# Nanobody design against an HPt domain-containing protein

The target is an HPt domain-containing protein from unclassified Bacteroidota: MSTQEPKPYNLKKLSGFLGDDPQQVVEMIGLFLETIPPELVLLKENAARGCFDEVATIAHRIKPSLDVFDLQQAMKVIRTLELFSKDGATQREVPALVEELTVTLQYALKIMADELRH

The starting nanobody, numbered sequentially along its chain, is: QVQLQESGGGLVQAGGSLRLSCTYSGQTFSLYMMGWFRQAPGKERETVATINLRLDFTQYADAVKGRFTISRDNAKDTVYLEMNSLKPEDTAVYYCASLTTDDDSPAEINWGQGTQVTVSS

Co-folded model of the target and the binder:
Amino acid sequence: MSTQEPKPYNLKKLSGFLGDDPQQVVEMIGLFLETIPPELVLLKENAARGCFDEVATIAHRIKPSLDVFDLQQAMKVIRTLELFSKDGATQREVPALVEELTVTLQYALKIMADELRH
Amino acid sequence: QVQLQESGGGLVQAGGSLRLSCTYSGQTFSLYMMGWFRQAPGKERETVATINLRLDFTQYADAVKGRFTISRDNAKDTVYLEMNSLKPEDTAVYYCASLTTDDDSPAEINWGQGTQVTVSS
């Protein structure tokens, strides 16, 4: 083993900005855990309603938080989601991409929440 | 991509007040966080206060809580640090910084040039 599977996130960018104050980093993790699940609900609702301009808007809104935590898999999915939501030829793929993003982020959120408790 | 300009530093007596301003320009839609940092002679740069522009929250170093307030004015593309009850220990060069993120680029930290704050006893 190259010792362990890589985490779906890392704190390097955030620590570079906030310094090595673990309390401020912990607060940012907590706010991320609190704010992302409602955004996923909004994505699912708007995709089901065919409101693809709103899907693109929501994806654009949450993407910076994913980047700051270096959520590379989620970033790949959300970039595709935003792009496909803006183009009528690809919009029928949007519900599947929202589901993929949801699964990807729920996994990352679970690991982040577990590590916050320890 | 984002450029920052600080102003408002100067000399003030202990107990006094100053308001620092940081005007930002460029691709402001990529701004995620902004903050004020300071570096006293012979010390490492430390965080003073931050504001998250996407999640609408602020954070403060313990040493400045209750005395300093970070805020923003979106119409003026400016972040402020209101500093009250200043102490000689607050003497430092104060820097504005931004954390930006973009679709195809890693998150990036941009720093201002710094503004001197000197608090005399």

Everything said here about structures and binding is computed, not measured.

## CDR2 and the neighboring loops

The first candidate, R54A in CDR2, leaves predicted binding essentially unchanged. The starting design has no reliable docked position, and Ala54 finds no consistent contact with the target. The starting sequence remains the template, the best design so far.

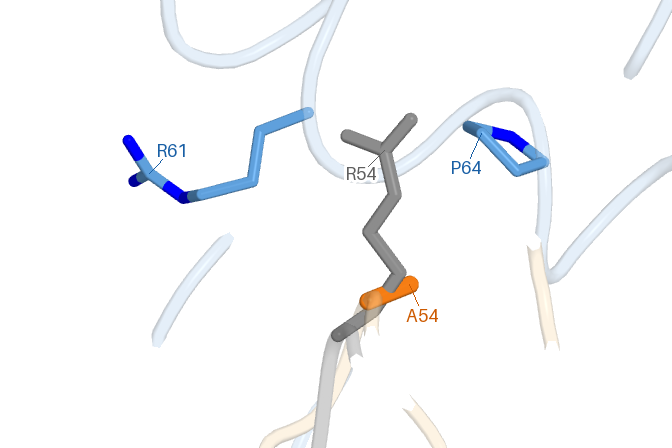
R54A near target Arg61 and Pro64, with the old side chain in gray, the new one in orange and target residues in blue. Each close-up shows one of several predicted models, with close polar atoms joined by dashes; the text goes by what most predictions agree on, which may be fewer bonds.

Combining F29H and Y32K in CDR1 with L99H in CDR3 gives a predicted loss. All three substitutions replace hydrophobic or aromatic side chains with more polar ones. Neither design docks convincingly, so contacts cannot explain the difference.

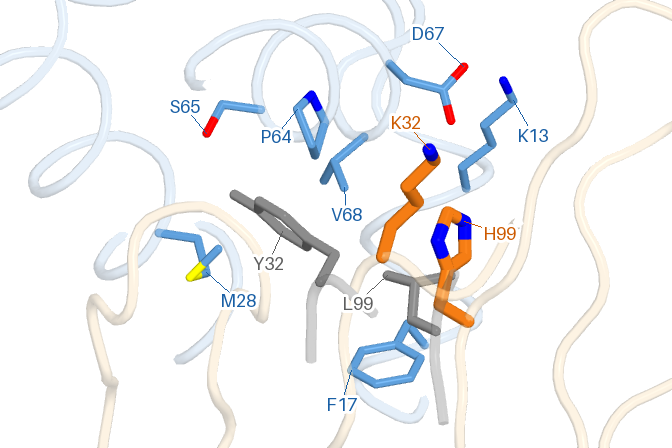
Y32K and L99H with target Lys13, Phe17, Met28, Pro64, Ser65, Asp67 and Val68.

F29Y in CDR1, together with L99I and D102G in CDR3, produces a predicted gain. A defined binding mode emerges, in which Ile99 packs against target Phe17, a natural partner for an aliphatic side chain. Gly102 only grazes target Asp67 and Arg79, and Tyr29 has no consistent contact. Removing an acid near target Asp67 may also help, but the contributions cannot be separated. All three substitutions enter the template.

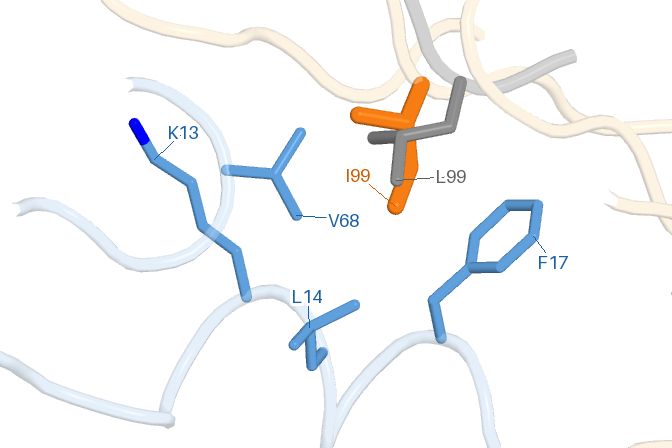
L99I with target Lys13, Leu14, Phe17 and Val68.

The pair M33K in CDR1 and R54V in CDR2 brings a predicted loss. In the template, Met33 rests on target Phe17 and Arg54 on target Pro64, whereas the candidate has no dependable placement. A charge at hydrophobic position 33 is a plausible cause, although Val54 could contribute.

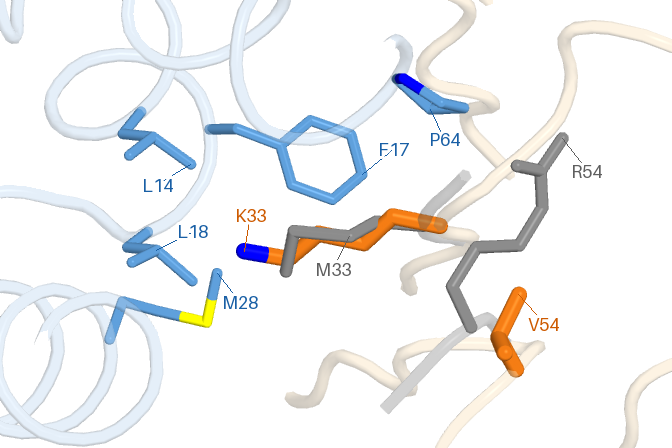
M33K and R54V, laid onto the earlier design's pose, with target Leu14, Phe17, Leu18, Met28 and Pro64.

## The surface from Met28 to Asp67 of the target

On its own, T101S in CDR3 results in a predicted loss. Thr101 packs against target Pro64 and Asp67, and with serine the complex is no longer confidently modelled. Serine keeps the hydroxyl but lacks a methyl group, whose packing may matter in this particular template.

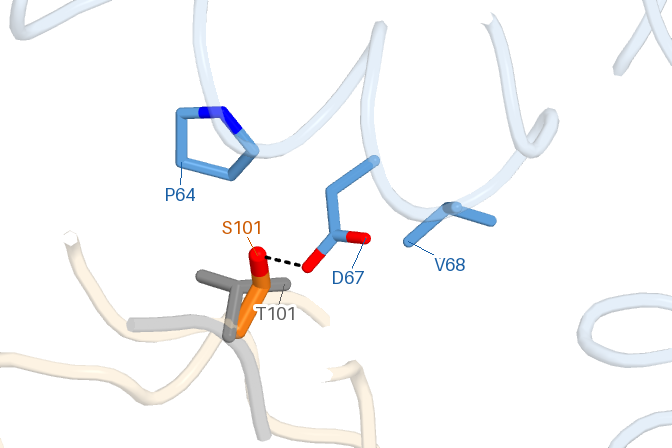
T101S with target Pro64, Asp67 and Val68.

A candidate carrying F57Y in CDR2 and I99P and A107V in CDR3 shows a large predicted loss. In the template, Phe57 lies on target Met28 and Leu31, and Ile99 on target Phe17. Ala107 fits against target Lys13, Asp67 and Val68, with backbone hydrogen bonds to the lysine and aspartate. The candidate has no reliable pose. An added hydroxyl, a constrained backbone or extra bulk could each be responsible.

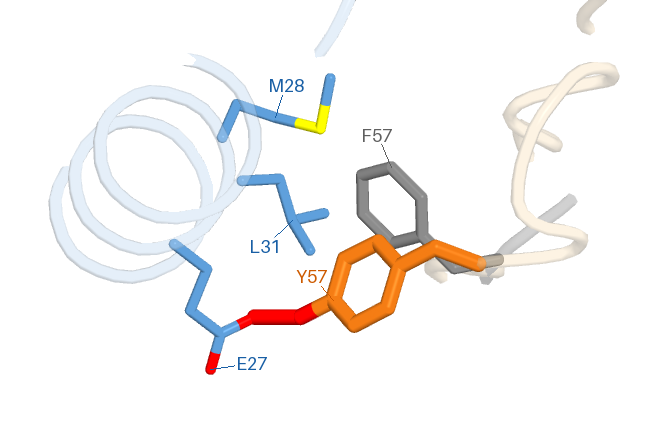
F57Y with target Glu27, Met28 and Leu31.

N52L and L55R, both in CDR2, yield a predicted gain. Asn52 hardly reaches target Met28, whereas Leu52 packs against it, matching one nonpolar side chain with another. Position 55 trades leucine's packing on target Leu31 for an arginine hydrogen bond to target Thr35. Elsewhere, binder Ala97 gains contact with target Phe17, while Tyr32 loses its hydrogen bond to target Ser65 and Arg54 its packing on target Pro64. The pair joins the template, with the credit undivided.

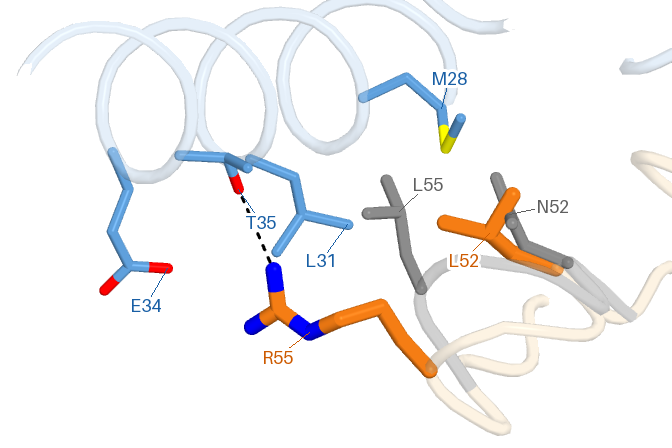
L55R and N52L with target Met28, Leu31, Glu34 and Thr35.

With Y32W in CDR1 and D103E and E108G in CDR3, there is a large predicted loss. The template's Tyr32 covers target Pro64, Ser65 and Val68, and Glu108 just brushes target Lys13. Asp103 forms a salt bridge with target Lys63 and a backbone hydrogen bond to target Arg79, although it lies near the like-charged target Glu82. The candidate fails to dock reliably, perhaps because the larger ring or longer acid no longer fits, or because glycine loosens the loop.

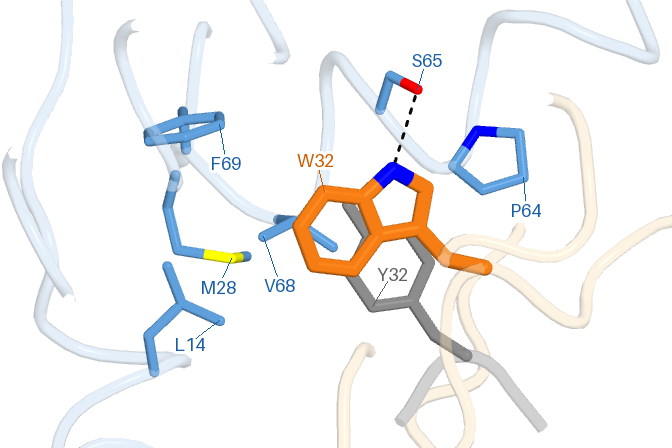
Y32W with target Leu14, Met28, Pro64, Ser65, Val68 and Phe69.

The single CDR2 substitution L52I causes a large predicted loss. Both isomers pack on target Met28, but the surroundings change. Binder Thr47 moves its hydrogen bond from the backbone of target Phe17 to that of Leu18, and stops packing on Leu18. Phe57 loses contact with target Glu27, while Arg55 and Ile109 gain packing on target Thr35 and Gly16, respectively. Branching closer to the backbone may alter how CDR2 sits, though these mixed changes do not clearly explain so large an effect.

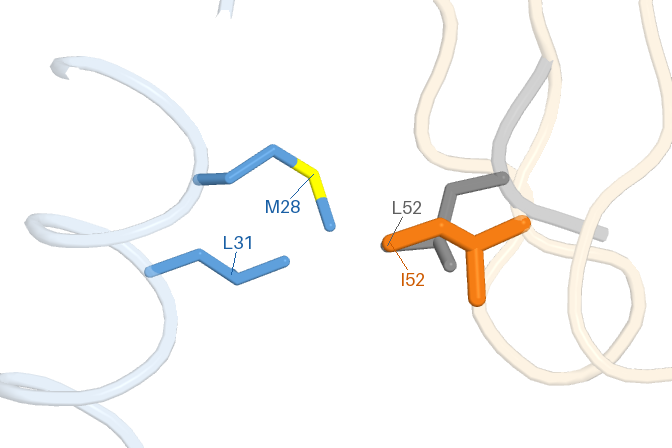
L52I with target Met28 and Leu31.

T50S and R55L in CDR2, combined with P106L in CDR3, also lead to a large predicted loss. The nanobody shifts. Thr50 packs on target Phe17 and Leu18, but Ser50 hydrogen-bonds to target Gln73. Position 55 leaves target Thr35 for Leu97 and Glu100, and position 106 moves from the fringe of target Lys13 and Asp67 to Leu109 and Lys110. These contacts evidently do not make up for the lost packing on target Met28 and Phe17 or the broken salt bridge to target Lys63.

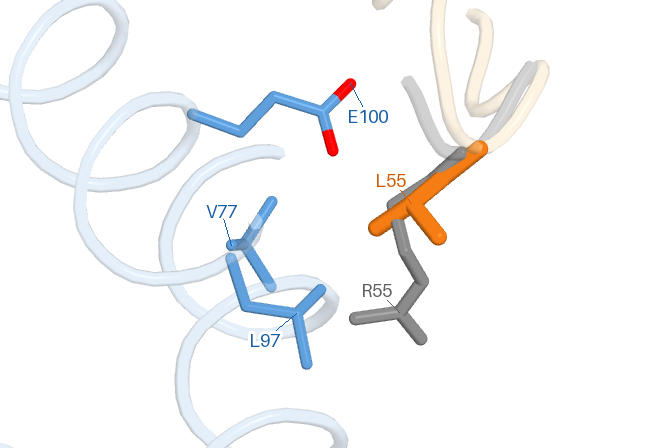
R55L, with the old binder laid onto the new pose, beside target Val77, Leu97 and Glu100.

## CDR3 at target Pro64, Asp67 and Val68

T101S, now tested in the template containing Leu52 and Arg55, delivers a large predicted gain. Ser101 retains threonine's packing on target Pro64 and Asp67 and adds a hydrogen bond to Asp67. An unfavorable approach between binder Asp62 and target Asp21 disappears, as does the backbone hydrogen bond from Asp103 to target Arg79. Because the same substitution was a predicted loss earlier, its value appears to depend on context: the revised CDR2 may hold the nanobody where the smaller side chain can reach the carboxylate. Ser101 is carried forward.

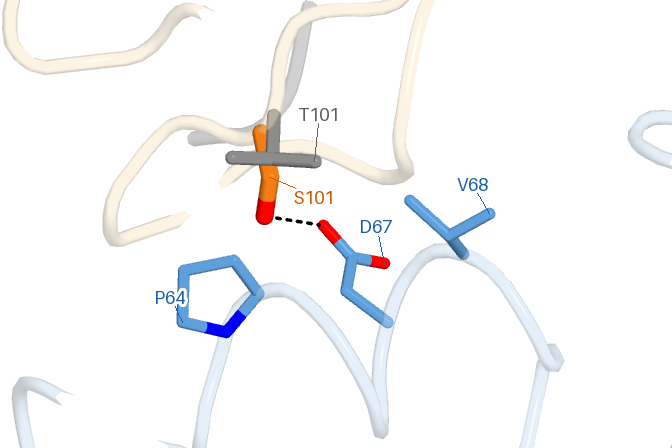
T101S with target Pro64, Asp67 and Val68.

The CDR3 combination I99L, S101T and S105K incurs a large predicted loss. Leu99 contacts target Phe17 and Val68 just as isoleucine does, and Lys105, like serine, is only marginally involved. Thr101 packs on target Asp67 and Val68 but loses both the hydrogen bond and the contact with Pro64. Binder Ala97 leaves target Phe17, and Ala107 exchanges its backbone hydrogen bond to target Lys13 for packing, while no longer packing on Asp67. Reversing the preceding gain probably accounts for part of the result.

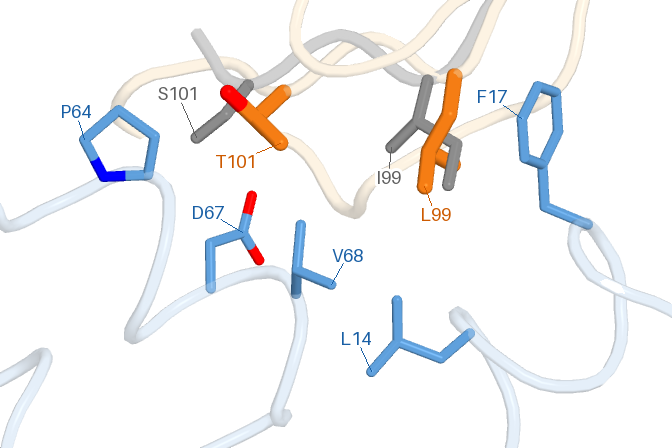
S101T and I99L with target Leu14, Phe17, Pro64, Asp67 and Val68.

For L31P in CDR1, R54Q in CDR2 and S101T in CDR3, the result is a large predicted loss. Binder position 31 has no consistent contact in either form, and position 54 stays at the edge of target Arg61. Thr101 keeps its packing but again lacks the hydrogen bond to target Asp67, while Asp103 regains its backbone bond to target Arg79. This points toward position 101, although proline could also disturb CDR1.

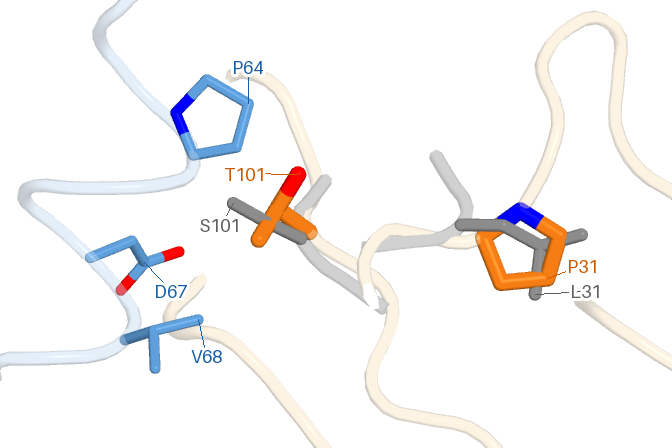
S101T and L31P with target Pro64, Asp67 and Val68.

Introducing D103Q, S105A and A107I into CDR3 gives a large predicted loss. The nanobody adopts a different pose. Neutral Gln103 cannot preserve the salt bridge to target Lys63, and neither it nor Ala105 holds a consistent contact. Position 107 gives up its backbone hydrogen bonds to target Lys13 and Asp67, instead packing on target Met28, Val68 and Phe69 and bonding to Ser65. Isoleucine may be too bulky for the site alanine occupies.

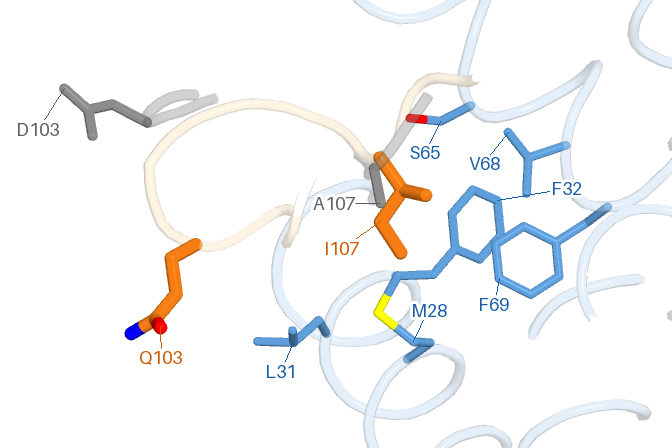
A107I and D103Q, with the old binder laid onto the new pose, beside target Met28, Leu31, Phe32, Ser65, Val68 and Phe69.

## Target Phe17 and the surrounding surface

M34S in CDR1 with I99L and S101T in CDR3 registers a large predicted loss. Position 34 remains peripheral to target Phe17, and position 99 keeps its partners, but Thr101 again forms no hydrogen bond to target Asp67. Binder Thr47 exchanges its bonds to the backbone of target Phe17 and Gly19 for one to Leu18, and Gln59 loses its bond to target Glu27. New hydrogen bonds from Tyr32 to target Ser65 and from the Asp103 backbone to target Arg79 apparently do not compensate.

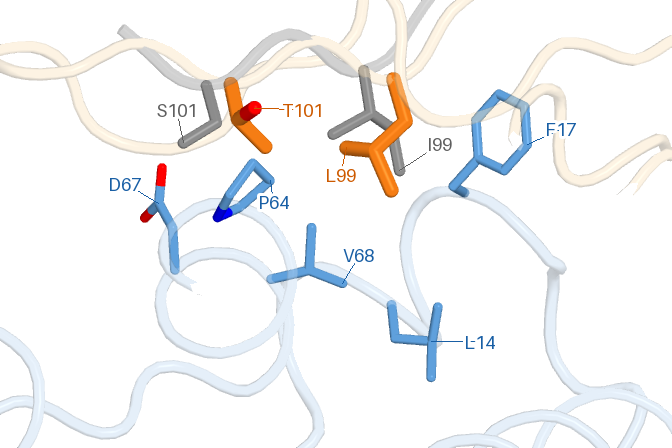
I99L and S101T with target Leu14, Phe17, Pro64, Asp67 and Val68.

A large predicted loss follows G35R in CDR1 and I109L in CDR3. In the template, Gly35 lies just within reach of target Phe17, and Ile109 packs on target Lys13 and Phe17. The candidate has no trustworthy docked arrangement. A long, charged arginine may crowd the space beside the phenylalanine ring, but its effect is not isolated.

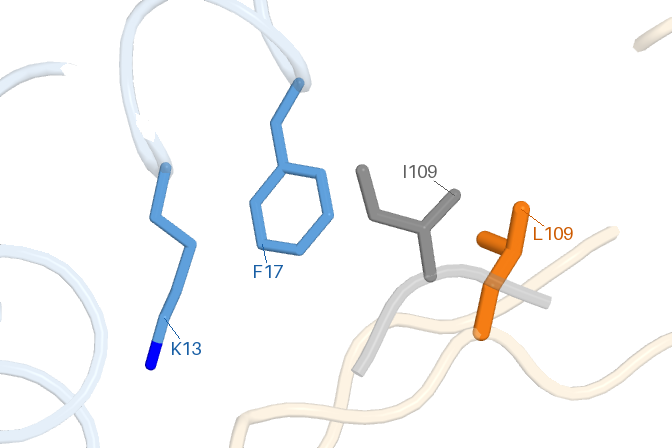
I109L with target Lys13 and Phe17.

Pairing F57Q in CDR2 with I109L likewise gives a large predicted loss. Phe57 spans target Glu27, Met28 and Leu31, offering a broad nonpolar face that glutamine lacks. Docking is again uncertain. Since this candidate and the previous one share Leu109, altered packing against target Lys13 and Phe17 could contribute to both.

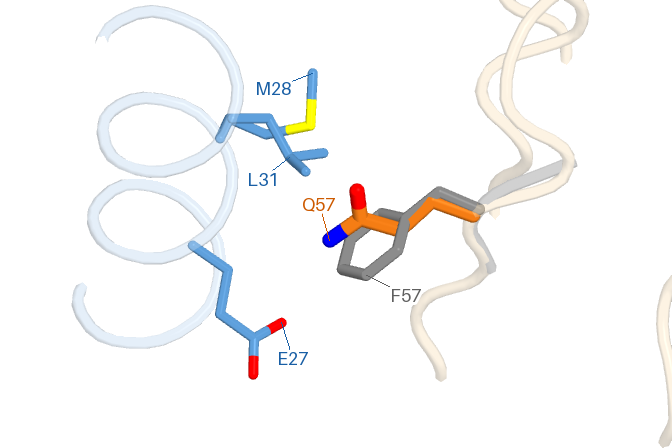
F57Q, laid onto the earlier design's pose, with target Glu27, Met28 and Leu31.

M33V in CDR1, alongside I99V and S105Y in CDR3, produces a large predicted loss. Met33 reaches target Leu14, Phe17, Leu18 and Met28, while the shorter valine retains only Phe17 and Met28. Val99 keeps target Phe17 but swaps Val68 for Leu14. Tyr105 gains packing on target Asp67 and Met75 and a hydrogen bond to Asp70. The pose shifts, with binder Leu31 settling on target Met28, Ser65 and Val68 as Tyr32 loses its packing. Smaller central side chains and a larger peripheral one may together displace the nanobody.

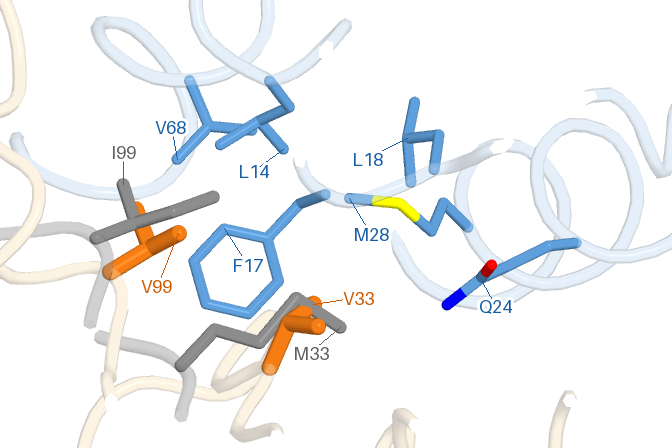
M33V and I99V with target Leu14, Phe17, Leu18, Gln24, Met28 and Val68.

Y32N in CDR1 and A107P in CDR3 together show a large predicted loss. Asn32 makes no lasting contact in place of tyrosine's packing on target Pro64, Ser65 and Val68. In a different pose, Pro107 lies against target Met28, Leu31, Phe32 and Phe69, with a backbone hydrogen bond to Ser65. Proline has no backbone NH, which may help explain why alanine's bonding to target Lys13 and Asp67 is not reproduced.

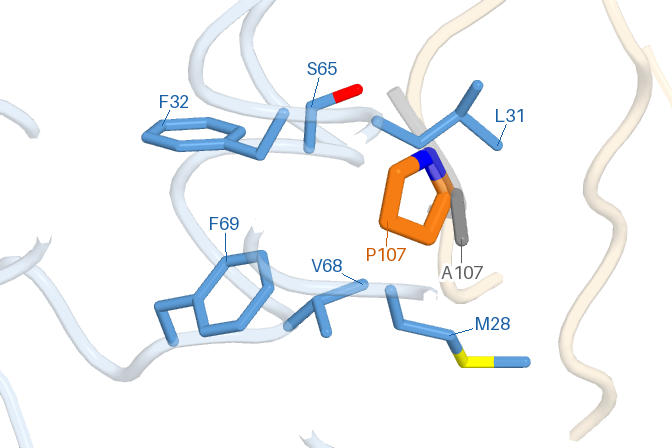
A107P, with the old binder laid onto the new pose, beside target Met28, Leu31, Phe32, Ser65, Val68 and Phe69.

## The interface as a whole

The best design carries F29Y, N52L, L55R, L99I, T101S and D102G. It has a confidently modelled interface and a large predicted gain over the start.

Its sequence is: QVQLQESGGGLVQAGGSLRLSCTYSGQTYSLYMMGWFRQAPGKERETVATILLRRDFTQYADAVKGRFTISRDNAKDTVYLEMNSLKPEDTAVYYCASITSGDDSPAEINWGQGTQVTVSS

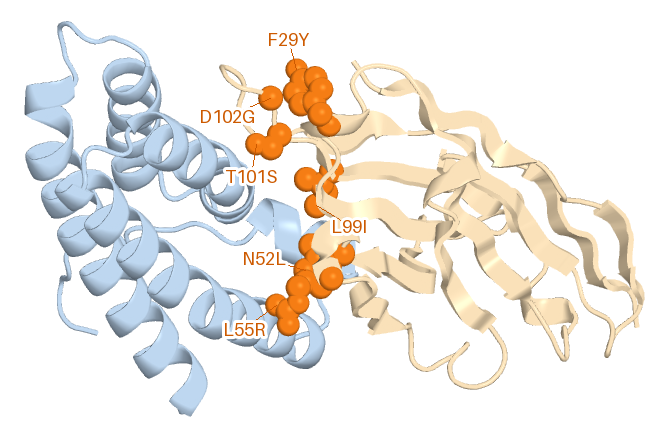
The final complex, with the target in pale blue, the binder in pale orange and side chains that differ from the start as orange spheres.

The predictions favor a nonpolar core around target Phe17, Leu18 and Met28. Binder Met33 spans all three, while Phe37, Thr50, Ala97, Ile99 and Ile109 surround Phe17. Target Met28 suits leucine at binder position 52, with the aromatic Phe57 alongside. A second aromatic residue, Tyr32, covers target Pro64, Ser65 and Val68.

Around this core, the models favor well-placed polar groups. Binder Thr47 hydrogen-bonds to the backbone of target Phe17 and Gly19, Arg55 to target Thr35, Gln59 to target Gln24 and Glu27, and the Tyr60 backbone to target Gln24. In CDR3, acidic Asp103 pairs with target Lys63, and small Ala107 bonds through its backbone to target Lys13 and Asp67. Serine at 101 also bonds to target Asp67, but is favored only with Leu52 and Arg55 present.

In that setting, the predictions argue most directly against isoleucine at 52 and threonine at 101. Evidence from combined substitutions also discourages charges near target Phe17, shorter side chains at binder positions 33 and 99, loss of the rings at 32 and 57, and bulk or proline at 107.